Target, an immunoglobulin V-set domain-containing protein from Percomorphaceae: MSLLLHTSRYFYFVILHCIYWSVVSLLNVTQSSYQAEENHNITLEWSFTTKPHTPSDSLYILCEMFTDDLKASKVLYHLHEGVESPESQDEQFSGRVQCDKDVLREGRIRLHVSRLRTEDSGLYLCEVNTDYGANFGKCRLSVSGE

Starting design, a 76-residue helical minibinder: DDDDEQEERDDIMVIYAILKFKYARMKNLYEKKGVPALKPKLDRGEILLKEFVVAFRAGDTERAKAILAELAIALA

Backbone model:
Amino acid sequence: MSLLLHTSRYFYFVILHCIYWSVVSLLNVTQSSYQAEENHNITLEWSFTTKPHTPSDSLYILCEMFTDDLKASKVLYHLHEGVESPESQDEQFSGRVQCDKDVLREGRIRLHVSRLRTEDSGLYLCEVNTDYGANFGKCRLSVSGE
Amino acid sequence: DDDDEQEERDDIMVIYAILKFKYARMKNLYEKKGVPALKPKLDRGEILLKEFVVAFRAGDTERAKAILAELAIALA
């Protein structure tokens, strides 16, 4: 019994490494970190694979910021079937996030975040779902006070 | 060293976020289409997502990684 439990845990470790490595290798390597000062603006951008002239009404985008302790994940941008869903957006970002939709059909998510706050610091992850499947982009944003 | 430990926690957070996104997409599909096969996956996924956060906040990175492996299988 105990040996079988240890074998099962080794099997899970092997599966975890395979899954972990596969998922990390799927991440887009657009700029991985941003530095900004409080009350300034910043533009976050990720790339994804898409078909030429993909209509915006076929896109799903969900961008979330994760605090380092995972006490919160906070949606900063949500697009469902080409329609923005501001009701999904966390109040922290209300009125401070604008997507540049012109570049979406070129395979880029470009988010302008204004009036930065130190609590905007965190790990940002965007999922894009297209006809090609799901793509993910990540970045870390550090906002320093002054 | 300490930098390696922080990088591992960040990598764990990324995998968690990806699986959370997969869970959210599956939940949305279930709510719109009612595909019965998704219900057991969503029920298990919800439990594992909650258990992961507890383990991660506790600094139990080995348990957190094991939960992610189970979550990836459940949502497959």
């Amino acid at each position: 019994m105990s040996l079988l439990l240890h074998t099962s845990r080794y099997f899970y470790f092997v599966i975890l490494h395979c899954i972990y490595w596969s998922v990390v290798s799927l991440l887009n390597v657009t700029q991985s970190s941003y530095q900004a000062e409080e009350n300034h603006n910043i533009t976050l951008e990720w790339s994804f694979t898409t078909k030429p002239h993909t209509p915006s009404d076929s896109l799903y985008i969900l961008c979330e910021m994760f605090t380092d302790d995972l006490k919160a994940s906070k949606v900063l941008y949500h697009l469902h079937e080409g329609v923005e869903s501001p009701e999904s957006q966390d109040e922290q970002f209300s009125g401070r996030v604008q997507c540049d939709k012109d570049v979406l059909r070129e395979g880029r998510i470009r988010l302008h975040v204004s009036r930065l706050r130190t609590e905007d610091s965190g790990l940002y992850l965007c999922e894009v779902n297209t006809d090609y499947g799901a793509n993910f982009g990540k970045c870390r944003l550090s906002v320093s006070g002054e | 060293d300490d930098d390696d430990e922080q990088e591992e926690r960040d990598d764990i957070m990324v995998i968690y976020a990806i699986l959370k996104f997969k869970y959210a997409r599956m939940k949305n599909l279930y709510e719109k289409k009612g595909v019965p096969a998704l219900k057991p996956k969503l029920d298990r996924g919800e439990i594992l997502l909650k258990e992961f956060v507890v383990a991660f906040r506790a600094g139990d990175t080995e348990r957190a990684k094991a939960i992610l492996a189970e979550l990836a299988i459940a949502l497959a």

The site centers on a strand surface of the target, where hydrophobic Leu62, Phe66, Leu123, Leu125 and Phe136 lie among charged Glu64, Glu127 and Arg140. Helix 1 of the starting binder lies across this surface, while helix 2 meets the target loop running from Asp68 to Lys71. All structures and binding effects described here are computed predictions, not measurements.

## Step 1: Arg9 and Arg25

Changing arginine 9 to threonine and arginine 25 to tryptophan, both in helix 1, gives a poorer predicted binder. In the parent, Arg9 only grazes target Asp68, whereas Arg25 forms a salt bridge with target Glu127 and lies against Asn129. The variant cannot be placed reliably. Losing the charge pair is a plausible cause, although the two substitutions are not separated.

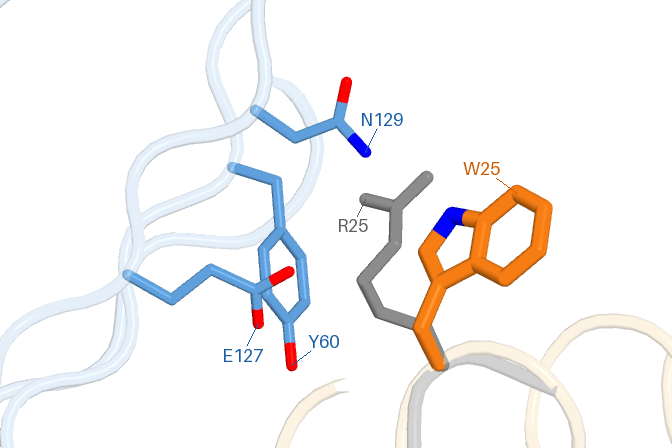
Arginine 25 to tryptophan, overlaid on the parent's pose, with the old side chain gray, the new one orange and target Tyr60, Glu127 and Asn129 blue. These views use one predicted model apiece and draw its polar contacts as dashes; only those that persist from model to model count as bonds in the text.

## Step 2: Ile18 and Arg25

With isoleucine 18 to leucine and arginine 25 to tyrosine, the design ranks worse. Leu18 still meets target Phe136, but uncharged Tyr25 finds no lasting partner in place of Glu127. Other helix 1 contacts also disappear, including the salt bridge from Lys20 to target Glu64, which suggests a less well seated helix. The starting design remains the parent.

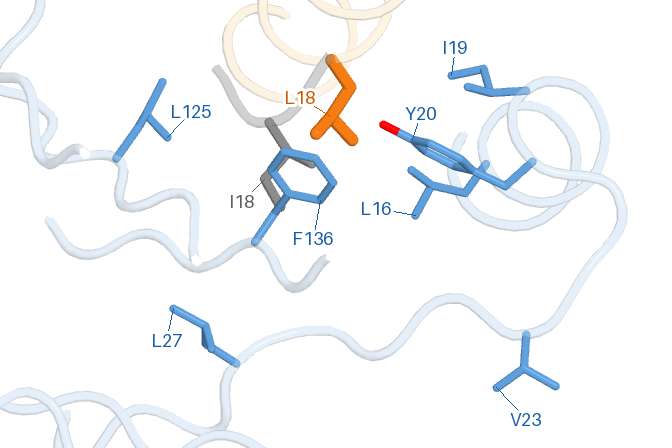
Isoleucine 18 to leucine, with target residues including Leu125 and Phe136.

## Step 3: Ala17

Alanine 17 to glycine is predicted to be beneficial and is carried forward. The alanine methyl rests against target Phe66 and Leu125, which glycine hardly reaches. Binder Ile15 gains contact with target Phe11 and Lys22 hydrogen-bonds to target Ser22, while hydrogen bonds to target Ser73 and the Leu70 backbone are lost. Glycine usually costs helix stability, but here the extra room may let helix 1 settle more comfortably.

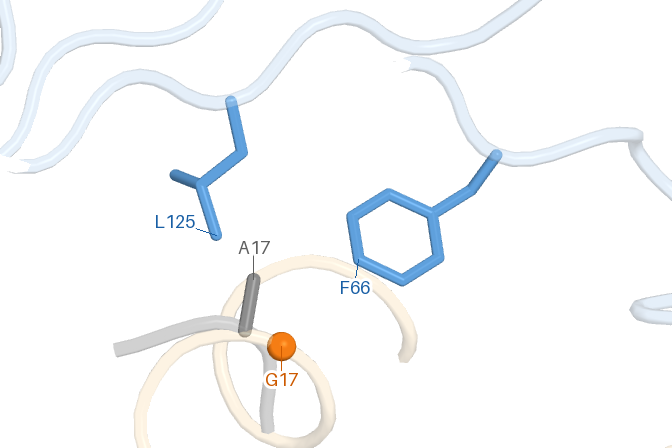
Alanine 17 to glycine, facing target Phe66 and Leu125.

## Step 4: Asp10 and Asp11

Aspartate 10 to glutamate and aspartate 11 to glutamate together rank better, giving a new parent. Each keeps its charge and gains a methylene of reach. The binder shifts: position 10 trades its salt bridge with target Arg140 for one with Lys138, and position 11 trades a hydrogen bond to target Tyr12 for contact with Tyr20. Longer acids may suit this edge of the site, but neither can be credited alone.

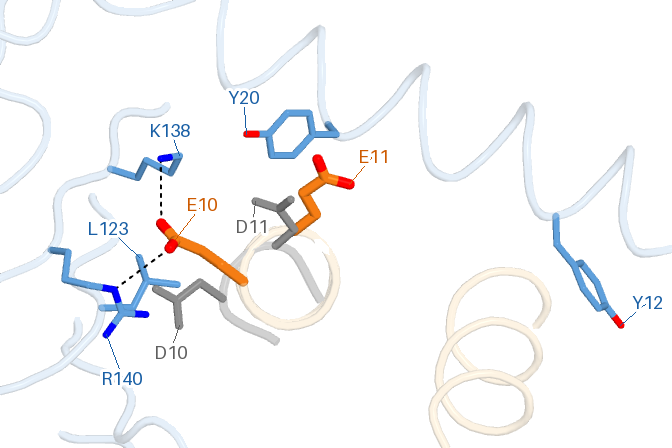
Aspartates 10 and 11 to glutamate, with target Tyr12, Tyr20, Leu123, Lys138 and Arg140.

## Step 5: Phe21 and Arg57

Phenylalanine 21 to valine with arginine 57 to lysine is computed to be strongly unfavorable. The parent's Phe21 ring nestles among target Leu62, Glu64, Leu125, Cys126, Glu127 and Phe136, a space valine is probably too small to fill. Arg57, on helix 2, holds the target loop at Asp69 to Lys71. No dependable binding mode emerges, and either substitution could be responsible.

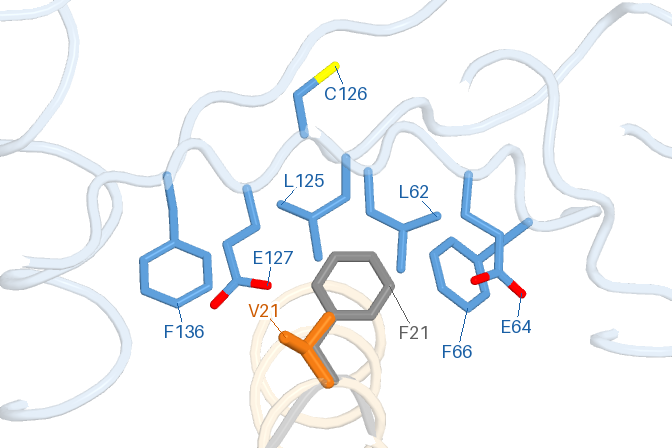
Phenylalanine 21 to valine, overlaid on the parent's pose among target Leu62, Leu125 and Phe136.

## Step 6: Arg25 and Arg57

Arginine 25 to methionine plus arginine 57 to lysine makes the design much less likely to bind, by the model. Methionine cannot form the salt bridge to target Glu127. Lysine stays positive but lacks arginine's broad guanidinium group, and may not reproduce its hydrogen bond to the target's Asp69 backbone. The variant's placement is uncertain, so these explanations rest on the parent's contacts.

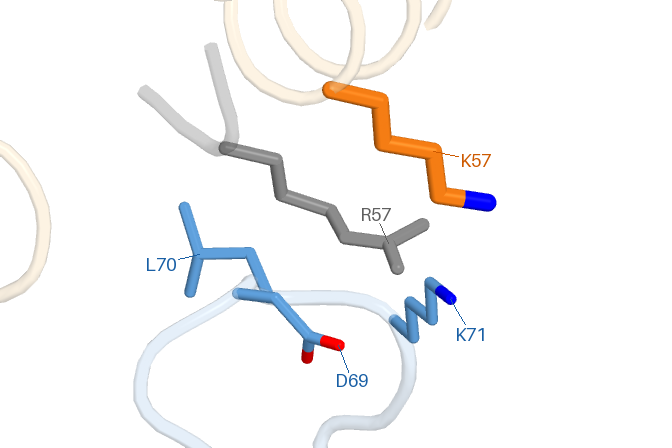
Arginine 57 to lysine, beside target Asp69, Leu70 and Lys71.

## Step 7: Phe21 and Lys65

The pairing of phenylalanine 21 to tyrosine and lysine 65 to phenylalanine ranks far worse. Tyr21 keeps most of the ring's contacts and adds a hydrogen bond to the target's Leu125 backbone. On helix 3, Phe65 touches target Leu16 as lysine did, while binder Arg57 loses contact with target Leu70. Burying a hydroxyl may be costly, but the contacts do not clearly explain so large a drop.

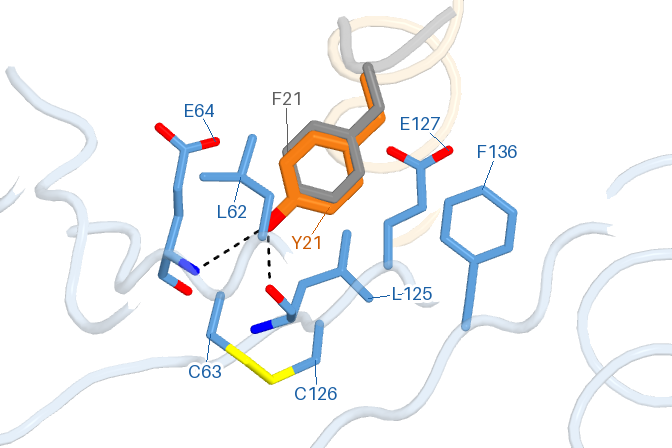
Phenylalanine 21 to tyrosine, with target Leu62, Glu64, Leu125 and Phe136.

## Step 8: Val14

Valine 14 to glutamate is predicted to be strongly deleterious. In the parent this helix 1 valine lies against target Val23 and Lys138; the variant has no reliable position on the target. Despite the nearby lysine, the spot may be too sheltered for a carboxylate, which is costly to remove from water.

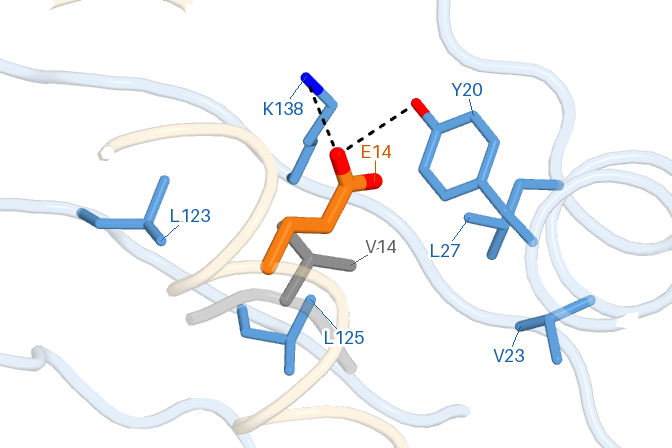
Valine 14 to glutamate, near target Val23, Leu123, Leu125 and Lys138.

## Step 9: Gly17

Changing glycine 17 to aspartate yields a much poorer predicted binder. Glycine sits just off target Phe66 and Leu125, so aspartate would probably push both bulk and charge against a hydrophobic surface. No convincing complex is modelled. Together with step 3, this suggests that position 17 is best kept minimal.

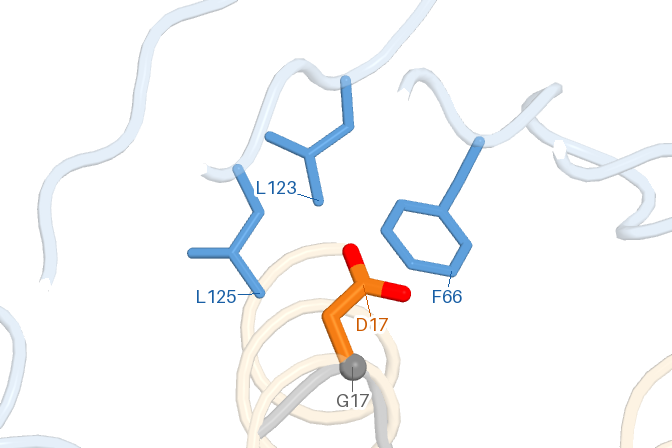
Glycine 17 to aspartate, overlaid on the parent's pose by target Phe66, Leu123 and Leu125.

## Step 10: Tyr16

Tyrosine 16 to tryptophan is predicted to be roughly neutral and is not kept. Either ring lies against target Phe66 and Leu70. Binder Phe21 gains contact with target Phe66, but Glu10 loses its salt bridge to target Lys138. This helix 1 position appears to accept a larger aromatic without profiting from it.

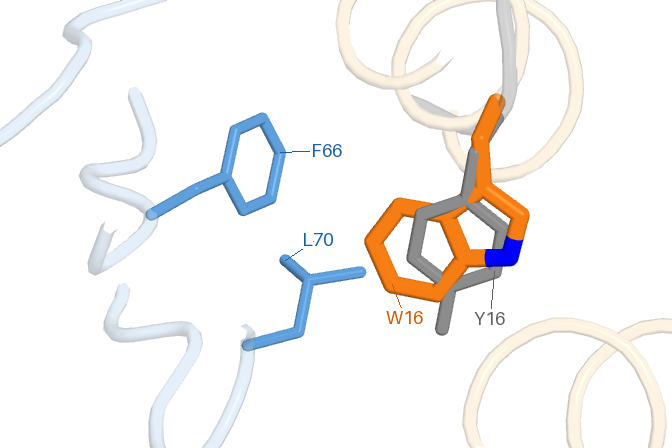
Tyrosine 16 to tryptophan, against target Phe66 and Leu70.

## Step 11: Lys32 and Phe56

Lysine 32 to glutamate with phenylalanine 56 to tyrosine is computed to be favorable, and both enter the parent. Position 32 in helix 1 has no persistent target contact before or after. Tyr56 preserves the contact with target Leu70, and its helix 2 neighbor Val53 now joins in. The gain could reflect a snugger fit around that leucine or the altered charge of the binder.

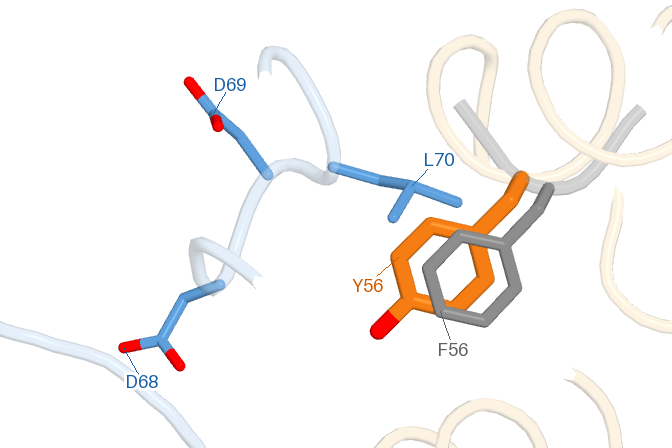
Phenylalanine 56 to tyrosine, beside target Asp68, Asp69 and Leu70.

## Step 12: Val14 and Lys65

Combining valine 14 to glutamate with lysine 65 to arginine ranks far worse. Val14 lightly touches target Leu123, Leu125 and Lys138; Glu14 forms a salt bridge with that lysine. Arg65 engages target Tyr12, where Lys65 only skimmed Ser8 and Phe11. However, the binder shifts and its Glu10 loses both Lys138 and Leu123. The new salt bridge may simply displace an existing one.

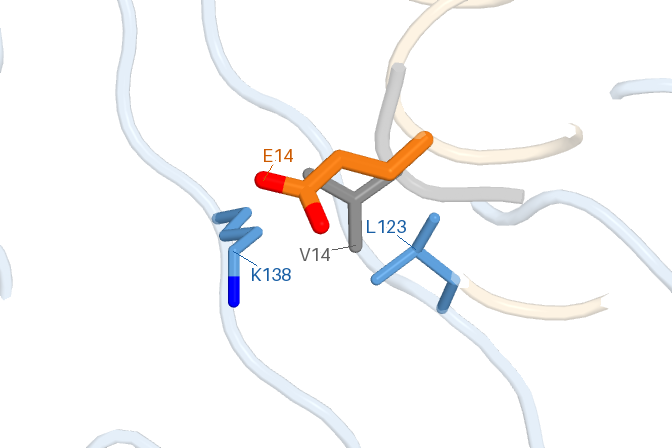
Valine 14 to glutamate, with target Leu123 and Lys138.

## Step 13: Asp4 and Glu11

Aspartate 4 to valine and glutamate 11 to tryptophan leave the design less likely to bind, by the model. Position 4 has no stable target partner in either form, and Trp11 gives up glutamate's faint contact with target Tyr12. The contacts explain little here. One possibility is that the pair exposes hydrophobic surface while removing acids that stabilize the start of helix 1.

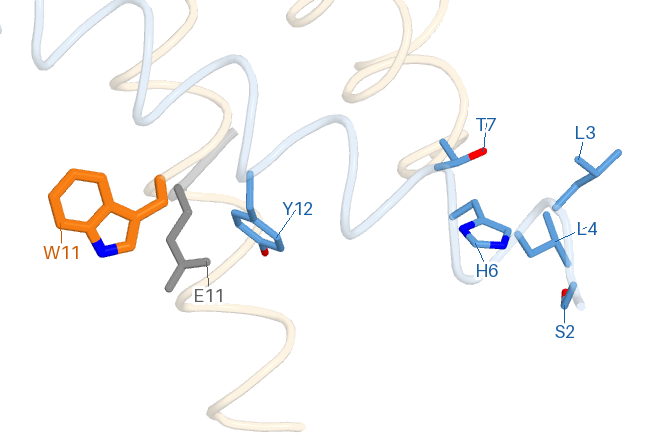
Glutamate 11 to tryptophan, with target residues including Leu3, His6 and Tyr12.

## Step 14: Glu11 and Tyr56

Returning glutamate 11 to aspartate and tyrosine 56 to phenylalanine is predicted to be deleterious. Asp11 no longer brushes target Tyr12. Phe56 still meets target Leu70, but binder Met13 and Val53 lose it. This mirrors step 11 and hints that Tyr56 helps the binder close around the leucine, though position 11 may also contribute.

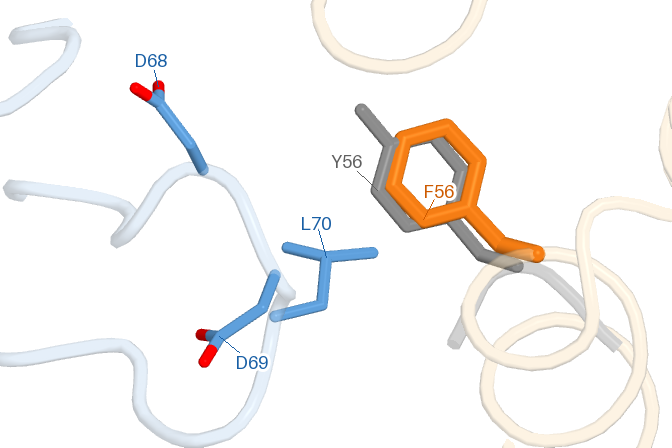
Tyrosine 56 to phenylalanine, beside target Asp68, Asp69 and Leu70.

## Step 15: Tyr16 and Arg57

Tyrosine 16 to valine together with arginine 57 to tyrosine is computed to be highly unfavorable. In the parent, Tyr16 covers target Phe66 and Leu70, while Arg57 hydrogen-bonds to the target's Asp69 backbone and lies along Leu70 and Lys71. The variant has no trustworthy pose, perhaps because its hold on the loop is weakened from both helices at once.

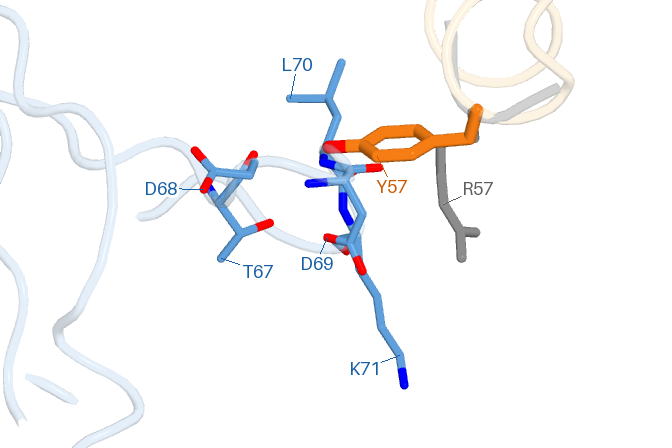
Arginine 57 to tyrosine, overlaid on the parent's pose along target Thr67 to Lys71.

## Step 16: Glu8 and Phe21

With glutamate 8 to leucine and phenylalanine 21 to asparagine, the design ranks far worse. Neither residue at position 8 consistently touches the target. Asn21 offers a hydrogen bond to target Glu64 in place of the ring's extensive packing. The binder moves, and its Val53 and Arg57 lose target Leu70. The vacated hydrophobic pocket is the likelier cause, though it is not tested alone.

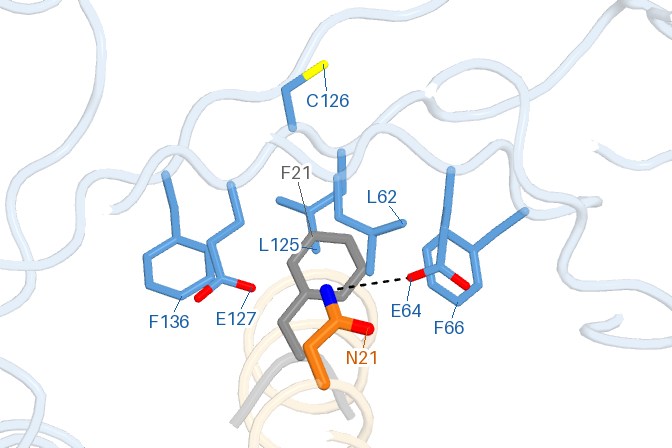
Phenylalanine 21 to asparagine, among target Leu62, Glu64, Leu125 and Phe136.

## Step 17: Met13 and Phe21

Methionine 13 to valine plus phenylalanine 21 to lysine produces a far poorer predicted binder. Val13 retains target Phe66, Leu70 and Leu123 but not Asp68. Lys21 forms a salt bridge with target Glu64 and a hydrogen bond to the Leu62 backbone, while binder Arg57 loses its bond to target Asp69. The new polar contacts apparently cannot repay what is lost in packing and at the loop.

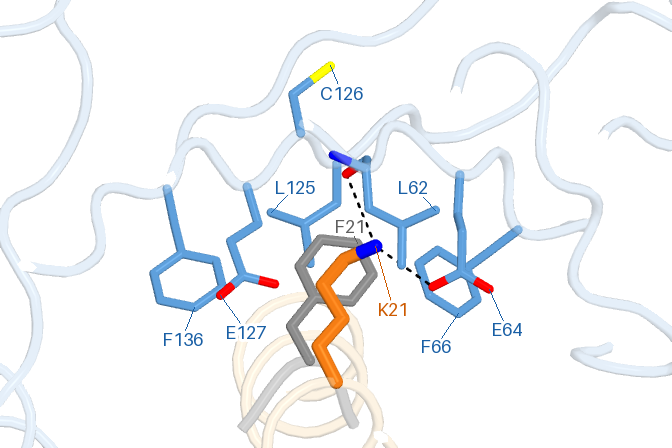
Phenylalanine 21 to lysine, with target Leu62, Glu64, Glu127 and Phe136.

## Step 18: Val14

Valine 14 to glutamate, now made alone on the parent from step 11, is again predicted to be strongly deleterious. Valine only grazes target Leu123, Leu125 and Lys138, yet replacing it leaves no well-defined complex. As in step 8, a charge beside the target's leucines is a plausible cause. Light contact does not mean that a position is free to vary.

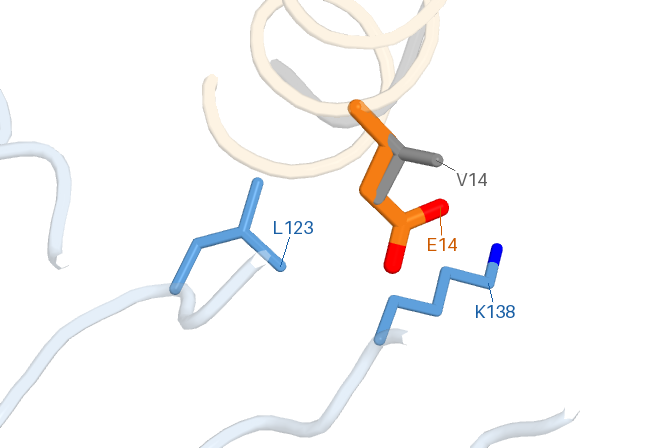
Valine 14 to glutamate, next to target Leu123 and Lys138.

## The resulting design and what the target wants

The best design is the one from step 11, which ranks far better than the start and has a confidently predicted interface. It carries aspartate 10 to glutamate, aspartate 11 to glutamate, alanine 17 to glycine, lysine 32 to glutamate and phenylalanine 56 to tyrosine.

Final sequence: DDDDEQEEREEIMVIYGILKFKYARMKNLYEEKGVPALKPKLDRGEILLKEFVVAYRAGDTERAKAILAELAIALA

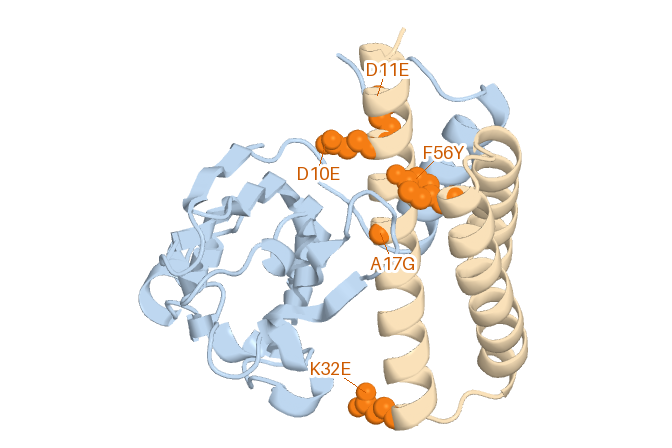
The final complex, with the target pale blue, the binder pale orange and side chains that differ from the start as orange spheres.

The predictions favor a hydrophobic face on helix 1. Binder Phe21 fills the pocket formed by target Leu62, Leu125 and Phe136, with binder Ile18 alongside. Met13 and an aromatic at position 16, tyrosine or tryptophan, cover target Phe66 and Leu70, and glycine is preferred at 17.

Around this face, the favored design matches the target's charges: binder Glu10 with Lys138 and Arg140, binder Lys20 with Glu64, and binder Arg25 with Glu127. On helix 2, Phe52, Val53, Tyr56 and Arg57 surround target Leu70, and the arginine also bonds to the loop backbone. Binder Ile15, Lys22, Leu68 and Ala72 meet the target's helix.

The predictions disfavor an acid at binder position 14 or 17. Every variant replacing Phe21, Arg25 or Arg57 also ranks worse, although each carries a second substitution. A new hydrogen bond or salt bridge is not, by the model, enough reason to disturb the hydrophobic center.